Substitutions in an antibody Fv modelled against Mediator subunit 11

The target is Mediator of RNA polymerase II transcription subunit 11 from Eremothecium: MPQPDSVKARLAALDRIDDELCAVLQHAQATIGALAELKRGHAALQPQLEQHVRDYYRTLEHSTVALRNEIRELDAAVGTQLLPVNIGKRAVGQDQEKLSEQLAQMDKYVGSM

The starting Fv, with its heavy chain (HC) and light chain (LC) each numbered sequentially, is: VH: EVQLQQSGAELVKPGASVKLSCTASGFLIKFEYIHWVKQRPEKGLEWIGRIFILDDYKKYDPKFQDKATITADTSSNTAYLQLSSLTSEDTAVYYCAGGIYKALGYWGQGTTLTVSS VL: DIQMTQSPASLSASVGETVTITCRASGNIDGLLAWYQQKQGKSPQLLVYNADELEDGVPSRFSGSGSGTQYSLKINSLQPEDFGSYYCQHVYSSPLTFGGGTKLEIK

This is the structural model for those sequences.
């Protein structure tokens, strides 16, 4: 029996979110790995580190918004109240500010080595 | 400076396999996504797949899943594309590329593969 | 899988003209779209990412726009060095497909 188009679309959206969450972890791994190399004196890796920090936050922001939208769709479909997760527009705005802060912290950390 | 240097042109016979290489300088590929892209004359660009080298996490376009294998060697800072069971449809230029946020910001120079009797 | 439909396939224009190339995605890609330029015999080069962000070193006569499923690359005041092929690519979900390309010829 074929699944309704709305179910197929939701499953595809969940698959995409899963891939993005994996990418968030991969950017975190790369950030930590590049930091370790910078601490060992490989200063040429600073642009690579900065890029993974940016990608970490941008991917986290995008996946968090996408996941929240899927929770909202599920809540509307089942007519039950989910445990609240208030991560809307504030979380998105905070992610941009947090990115700037993290880049500044990493520049300071690398410079002190 | 950041560079991706690809291996030289290949001329191979149908049915064979080939392994194309892409060596990075100025950065460590073990912390990167490396993508492979195919370009046939007058056919445009086709994304083959990518690898996140640190944890060997691979994604392929389904069209290439039985044709292409992406691997890497962190000790030589080199990514590889292996193509199997070659046919004339595999005649193309193959690029490796790495990226800034969700885009392909730097590209190798391309490797021309010709599959001919 | 999301397919990219790029138009026109080829375009002839004079130096100084303004041209627009479009890409339509078969599903929402949420602004996760890149534009590339490929000059004859060279590798592609990134022009625009995230639909409207210019890569460093790209002249300001290039601009990207769009949202949802509809995206455009605009080139103001064409220069002789702008001829070549242009490709869009979505980076929303695997596979990261390209548009079919636009060959821009300068008269």
């Amino acid at each position: 029996m074929p699944q309704p188009d709305s179910v197929k679309a939701r499953l595809a959206a969940l698959d995409r979110i899963d891939d993005e969450l994996c990418a968030v972890l991969q950017h975190a791994q790369a950030t930590i790995g590049a930091l370790a190399e910078l601490k060992r004196g490989h200063a040429a890796l600073q642009p690579q580190l900065e890029q993974h920090v940016r990608d970490y936050y941008r991917t986290l922001e995008h996946s968090t918004v996408a996941l929240r939208n899927e929770i909202r769709e599920l809540d509307a479909a089942v007519g039950t109240q989910l445990l609240p997760v208030n991560i809307g527009k504030r979380a998105v705005g905070q992610d941009q500010e947090k990115l700037s802060e993290q880049l500044a912290q990493m520049d300071k950390y690398v410079g002190s080595m | 400076e950041v560079q991706l240097q690809q291996s030289g042109a290949e001329l191979v016979k149908p049915g064979a396999s080939v392994k194309l290489s892409c060596t990075a300088s100025g950065f460590l590929i073990k912390f990167e996504y490396i993508h492979w892209v195919k370009q046939r004359p007058e056919k445009g660009l086709e994304w083959i797949g990518r690898i996140f080298i640190l944890d060997d996490y691979k994604k392929y376009d389904p069209k290439f899943q039985d044709k292409a294998t992406i691997t890497a060697d962190t000790s030589s800072n080199t990514a590889y594309l292996q193509l199997s069971s070659l046919t004339s449809e595999d005649t193309a230029v193959y690029y490796c590329a790495g990226g800034i946020y969700k885009a392909l910001g730097y590209w190798g120079q391309g490797t021309t593969l010709t599959v001919s009797s | 899988d999301i397919q990219m439909t790029q138009s026109p396939a080829s375009l002839s224009a004079s130096v100084g003209e303004t041209v627009t190339i479009t890409c339509r995605a078969s599903g929402n890609i949420d602004g996760l779209l890149a534009w590339y330029q490929q000059k004859q015999g060279k590798s592609p080069q990134l022009l625009v990412y995230n639909a409207d962000e210019l890569e460093d070193g790209v002249p300001s006569r290039f601009s990207g726009s769009g949202s949802g499923t509809q995206y455009s690359l605009k080139i103001n005041s064409l220069q002789p060095e702008d001829f070549g092929s242009y490709y869009c690519q979505h980076v929303y979900s695997s596979p990261l497909t390209f548009g079919g390309g636009t060959k821009l010829e300068i008269k």

Every structure and every effect on binding described here comes from computational prediction, and none has been measured.

The first mutant has leucine in place of HC Phe52 and proline in place of HC Leu54, and it comes out far behind the starting sequence in the prediction. In the starting complex these CDR-H2 residues lie against the target's Gln26 and Gln29, respectively. The mutant cannot be placed on the target with confidence, so there are no new contacts to interpret. Losing the ring or constraining the loop with proline could each be responsible.

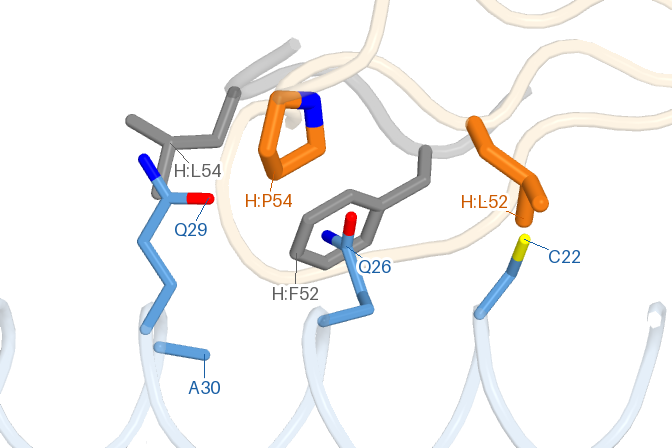
Leucine in place of HC Phe52 and proline in place of HC Leu54 near target Gln26 and Gln29, with old side chains gray, new ones orange and target residues blue. Here and below, any dashes link polar atoms that lie close in one sampled model; some don't hold up in repeat predictions, and the text doesn't count them.

Threonine in place of HC Ile100, in CDR-H3, leaves predicted affinity about the same. Isoleucine rests on target Gln51, while threonine touches both Gln51 and target Asp55, and LC Asp30 stops packing against target His62. A small polar side chain seems as acceptable as a hydrophobic one beside these polar residues. The parent sequence, meaning the best design so far, keeps isoleucine.

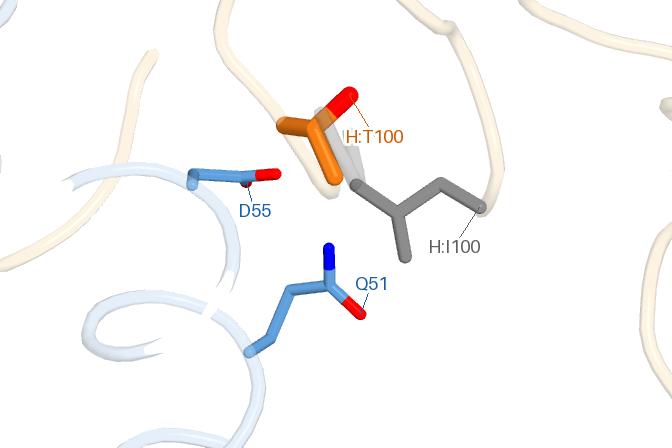
Threonine in place of HC Ile100, with target Gln51 and Asp55.

With leucine in place of HC Phe52 and glutamine in place of HC Tyr57, the Fv is a poorer predicted binder. Leucine still reaches target Gln26. Tyr57 only grazes target Asp19 and Gln26, and glutamine retains just the latter touch. Packing also disappears between HC Tyr33 and target Gln26, HC Phe27 and target Gln48, and LC Ser93 and target Arg16. Removing the two CDR-H2 rings may shift how the whole Fv sits, though their effects cannot be separated.

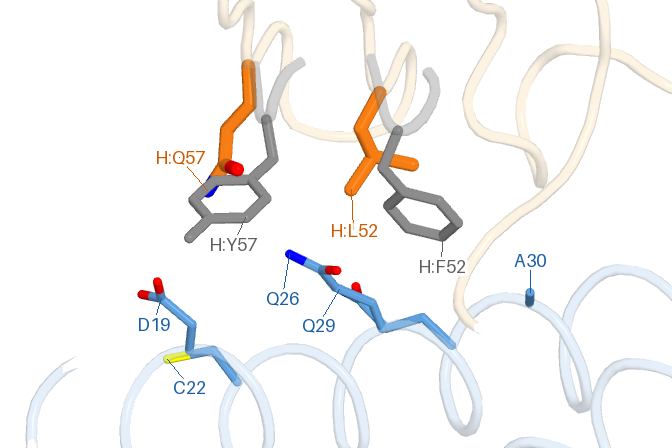
Leucine in place of HC Phe52 and glutamine in place of HC Tyr57, with target Asp19, Gln26 and Gln29.

Phenylalanine in place of HC Tyr33, together with aspartate in place of LC Gly31, is predicted to stabilize the complex. In CDR-H1, the ring at position 33 gives up its hydrogen bond to target Gln26 but stays packed against that residue, which suggests the hydroxyl is dispensable. LC position 31, in CDR-L1, has no persistent contact with the target before or after. Either substitution could supply the gain, and both enter the parent sequence.

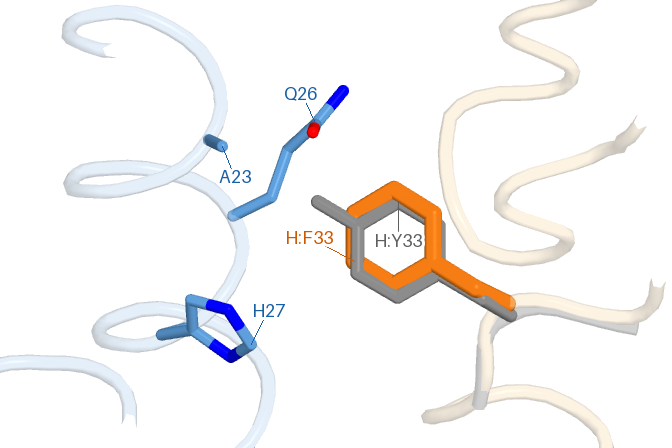
Phenylalanine in place of HC Tyr33, with target Ala23, Gln26 and His27.

The next mutant carries phenylalanine in place of HC Tyr101 and arginine in place of LC Tyr49, and is level with the parent sequence by the score. Tyr101, in CDR-H3, packs against target Asp55 and Arg58 and makes a backbone hydrogen bond to that aspartate; phenylalanine lies against target Ala23 instead. The framework residue LC Tyr49 brushes target Arg58, and arginine there brings two positive charges close together. The contacts do not show why so much rearrangement matters so little. Neither substitution is kept.

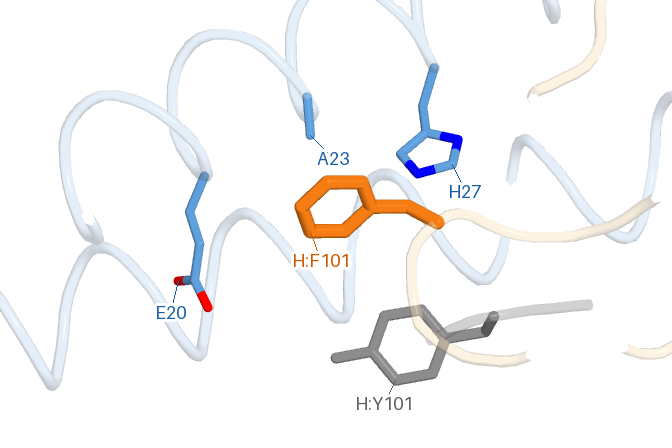
Phenylalanine in place of HC Tyr101, with target Glu20, Ala23 and His27.

Valine in place of HC Ile53 makes no appreciable difference to the prediction. Neither side chain at this CDR-H2 position engages the target consistently, and both are branched and hydrophobic, so the loop probably accommodates either. Isoleucine stays.

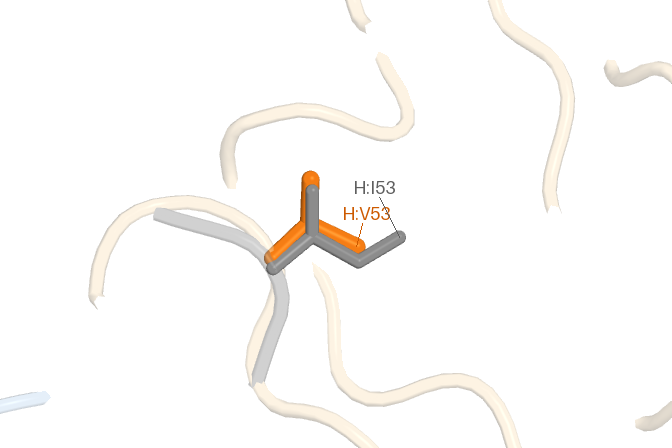
Valine in place of HC Ile53, with no target residue near enough to show.

Predicted affinity is higher with proline in place of HC Gly99. Neither residue has a lasting contact with the target, so direct interactions do not explain the gain. Glycine is the most flexible residue and proline the most restricted, and the substitution may hold the base of CDR-H3 in a shape that suits the target. Pro99 joins the parent sequence.

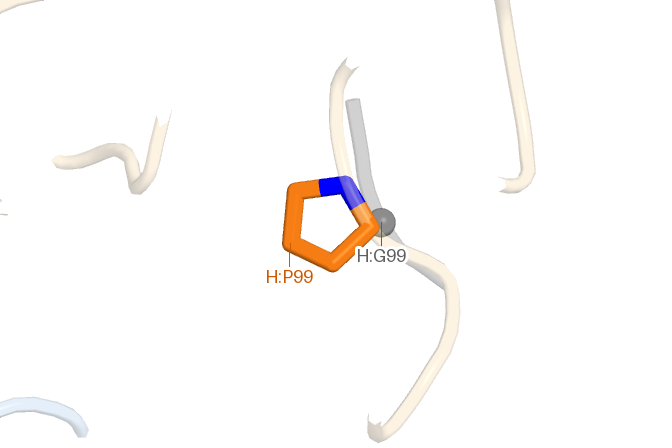
Proline in place of HC Gly99, with no target residue near enough to show.

Phenylalanine in place of HC Tyr57 comes out even with the parent sequence in the prediction. The faint contact with target Asp19 goes, and the one with target Gln26 remains. The hydroxyl apparently contributes little at this edge of the interface, and tyrosine is retained.

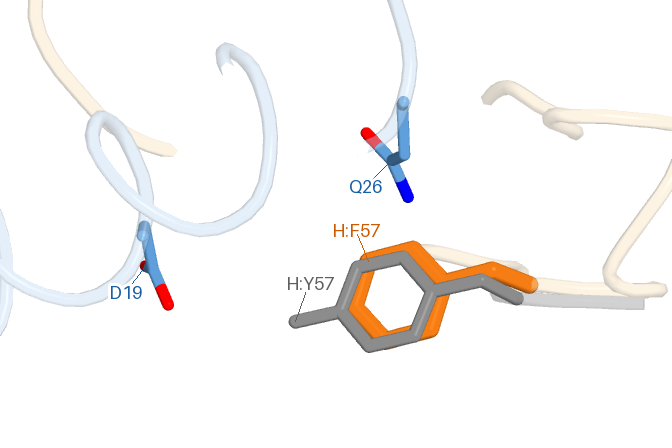
Phenylalanine in place of HC Tyr57, with target Asp19 and Gln26.

A mutant with lysine in place of HC Phe33 and leucine in place of HC Phe52 is greatly inferior by the score. In the current parent sequence Phe33 covers target Gln26 and His27, whereas lysine scarcely reaches Gln26. Leucine at 52 still contacts that glutamine. Elsewhere, HC Lys59 loses its salt bridge to target Asp19, HC Asp55 its hydrogen bond to target Gln29, and HC Glu32 its packing against target Gln48. The two rings plausibly form a broad surface for this helix that a flexible, charged chain and a smaller aliphatic one cannot reproduce.

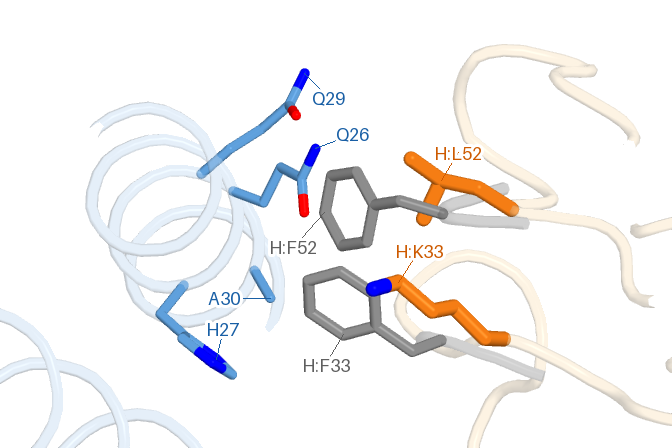
Lysine in place of HC Phe33 and leucine in place of HC Phe52, with target Gln26, His27 and Gln29.

Asparagine in place of HC Phe52, combined with leucine in place of HC Asp55, is predicted to destabilize the complex severely. Asparagine loses hold of target Gln26. Leucine at 55 now packs there, but the aspartate's hydrogen bond to target Gln29 is gone. So are the HC Lys59 salt bridge and the packing of LC Leu32 on target His62 and LC Ser93 on target Arg16. Swapping the polar and hydrophobic roles within CDR-H2 seems to unsettle both chains.

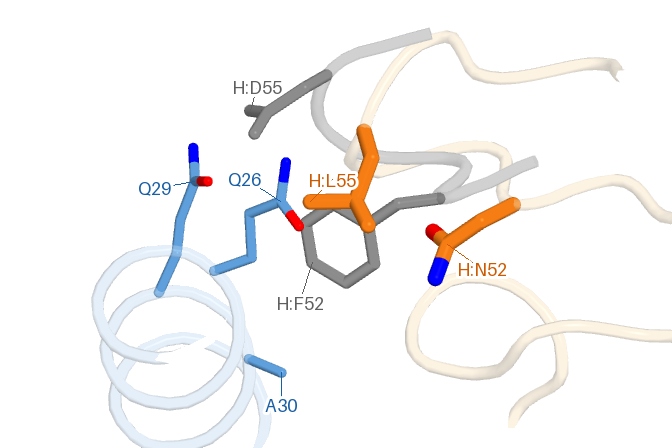
Asparagine in place of HC Phe52 and leucine in place of HC Asp55, with target Gln26, Gln29 and Ala30.

Serines in place of HC Phe33 and HC Lys102 lower the predicted affinity. Ser33 no longer meets target Gln26 and His27, and Ser102, in CDR-H3, lacks the lysine's packing and salt bridge with target Glu20. LC Leu32 and the LC Val91 backbone pick up target Arg16 as LC Ser93 releases it, while the HC Lys59 salt bridge and the HC Tyr101 backbone hydrogen bond are lost. Serine is probably too short for either site, but the cost cannot be apportioned.

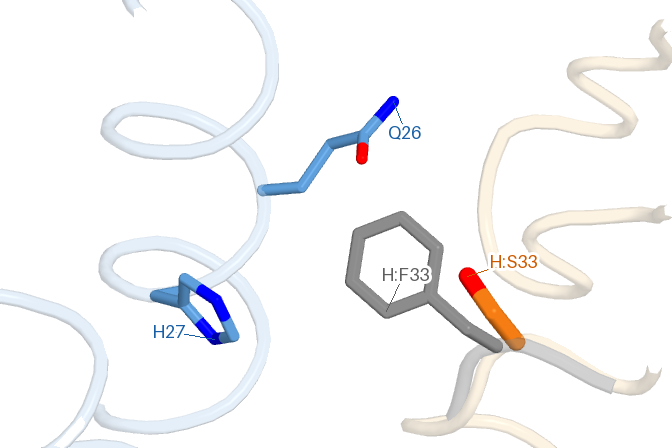
Serine in place of HC Phe33, with target Gln26 and His27.

With asparagine in place of HC Phe33 and arginine in place of HC Lys102, the mutant falls behind in the prediction. Asparagine trades the ring's packing for a hydrogen bond to target Gln26. Arginine preserves the salt bridge to target Glu20 but approaches the like charge of target Arg16. The HC Lys59 salt bridge and the LC Leu32 contact with target His62 disappear. Tyrosine and asparagine at 33 have now both offered that hydrogen bond in designs ranked below their phenylalanine counterparts, hinting that packing matters more, although each comparison includes a second substitution.

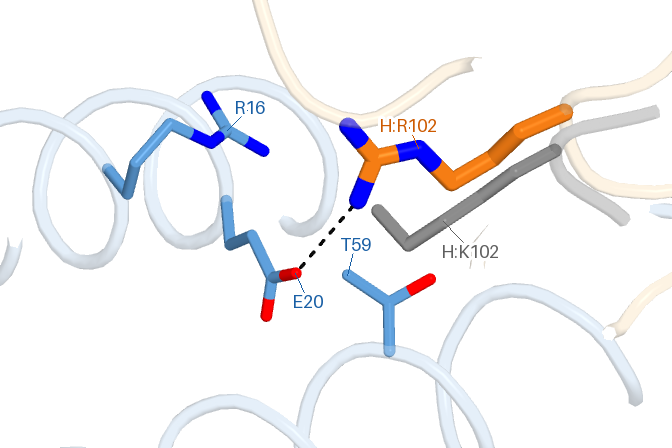
Arginine in place of HC Lys102, with target Arg16, Glu20 and Thr59.

Tyrosine in place of HC Phe52, on its own, gives a poorer predicted binder. The ring still lies against target Gln26, and the hydroxyl adds hydrogen bonds to the Gln26 backbone and to target Gln29. Those contacts alone do not account for the decline. The hydroxyl may crowd the helix, or cost more to strip of water than its new bonds repay.

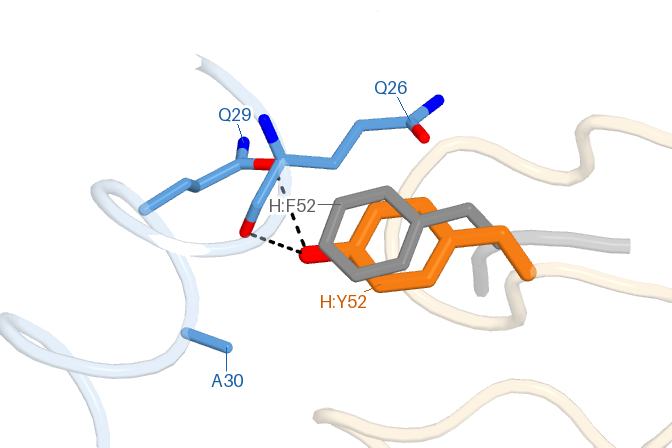
Tyrosine in place of HC Phe52, with target Gln26, Gln29 and Ala30.

Predicted affinity is much lower with serine in place of HC Glu32. This CDR-H1 glutamate packs against and hydrogen-bonds to target Gln48 and His52, and serine maintains none of these interactions. The neighbouring HC Phe31 also comes away from target Ala34. Since this is a lone substitution, the loss belongs to position 32, where the glutamate's reach and carboxylate probably anchor the loop.

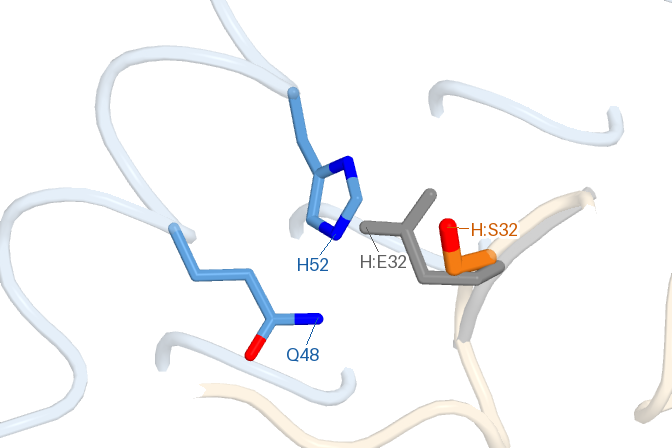
Serine in place of HC Glu32, with target Gln48 and His52.

Asparagines in place of LC Glu53 and LC Ser93 make the mutant inferior by the score. In CDR-L2, the neutral amide forfeits the salt bridge to target Arg58. In CDR-L3, Asn93 only skims target Arg16, where serine sits snugly. HC Phe27 also leaves target Gln48, and HC Tyr101 loses its backbone hydrogen bond to target Asp55. The missing charge pair is a plausible cause, though it is not tested alone.

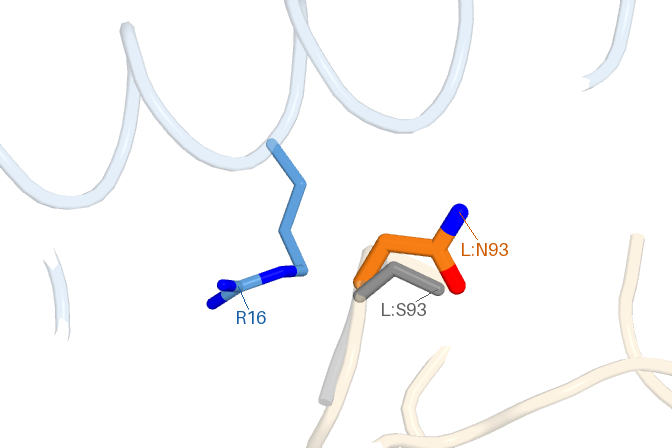
Asparagine in place of LC Ser93, with target Arg16.

Tyrosine in place of HC Phe27, along with arginine in place of HC Lys102, leaves the predicted stability essentially unchanged. Either ring at 27, in CDR-H1, packs against target Gln48, and arginine again pairs with target Glu20 while lying close to target Arg16. Its apparent tolerance here suggests that Asn33 is the main liability in the earlier mutant with Arg102. Neither substitution is adopted.

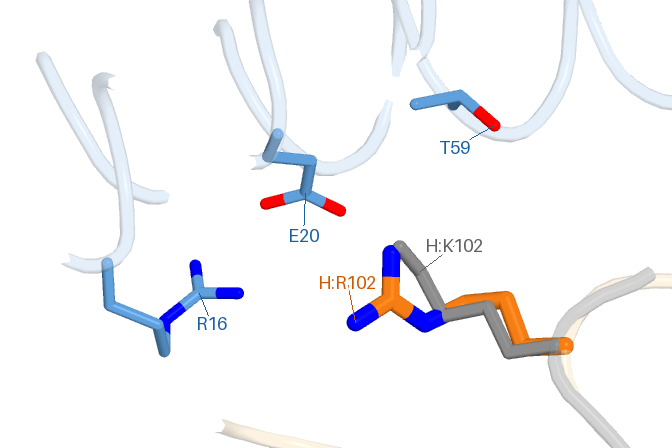
Arginine in place of HC Lys102, with target Arg16, Glu20 and Thr59.

The best design overall carries HC Phe33, HC Pro99 and LC Asp31. It has a confidently modelled interface and is a far better predicted binder than the starting Fv.

Its sequence is: VH: EVQLQQSGAELVKPGASVKLSCTASGFLIKFEFIHWVKQRPEKGLEWIGRIFILDDYKKYDPKFQDKATITADTSSNTAYLQLSSLTSEDTAVYYCAGPIYKALGYWGQGTTLTVSS VL: DIQMTQSPASLSASVGETVTITCRASGNIDDLLAWYQQKQGKSPQLLVYNADELEDGVPSRFSGSGSGTQYSLKINSLQPEDFGSYYCQHVYSSPLTFGGGTKLEIK

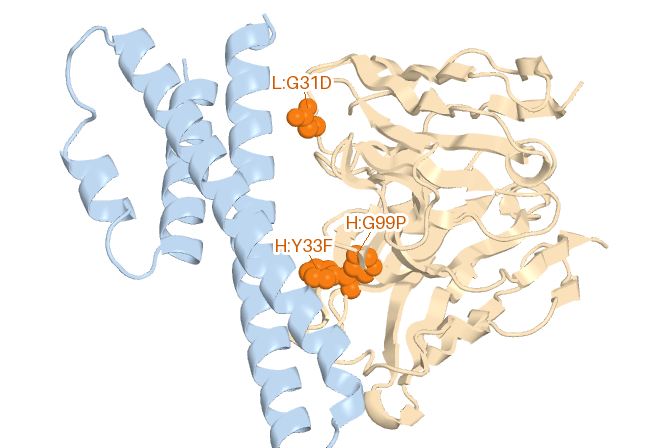
The final complex, with the target pale blue, the binder pale orange and the side chains that differ from the start as orange spheres.

On this helical surface, the predictions favor phenylalanines at HC 33 and 52, against target Gln26 and His27, and a glutamate at HC 32 to reach target Gln48 and His52. HC Leu28, Phe31 and Leu54 provide further hydrophobic packing in the model, although their individual contributions are untested. Around this centre, the favored design matches the target's charges, with HC Lys59 facing Asp19, a long basic residue at HC 102 facing Glu20, and LC Glu53 facing Arg58. HC Asp55 hydrogen-bonds to target Gln29, LC Asp30 and Leu32 meet target His62, and LC Tyr92 and Ser93 meet target Arg16. Proline is preferred to glycine at HC 99, perhaps for loop shape, while HC 27, 53, 57 and 100 appear to tolerate the modest changes tried.

The predictions argue against shortening HC Glu32 to serine, adding a hydroxyl to HC Phe52, and combinations that put smaller or charged residues in place of the two central rings or remove the salt bridges. Near target Gln26, they appear to value well-fitted aromatic packing above additional hydrogen bonds.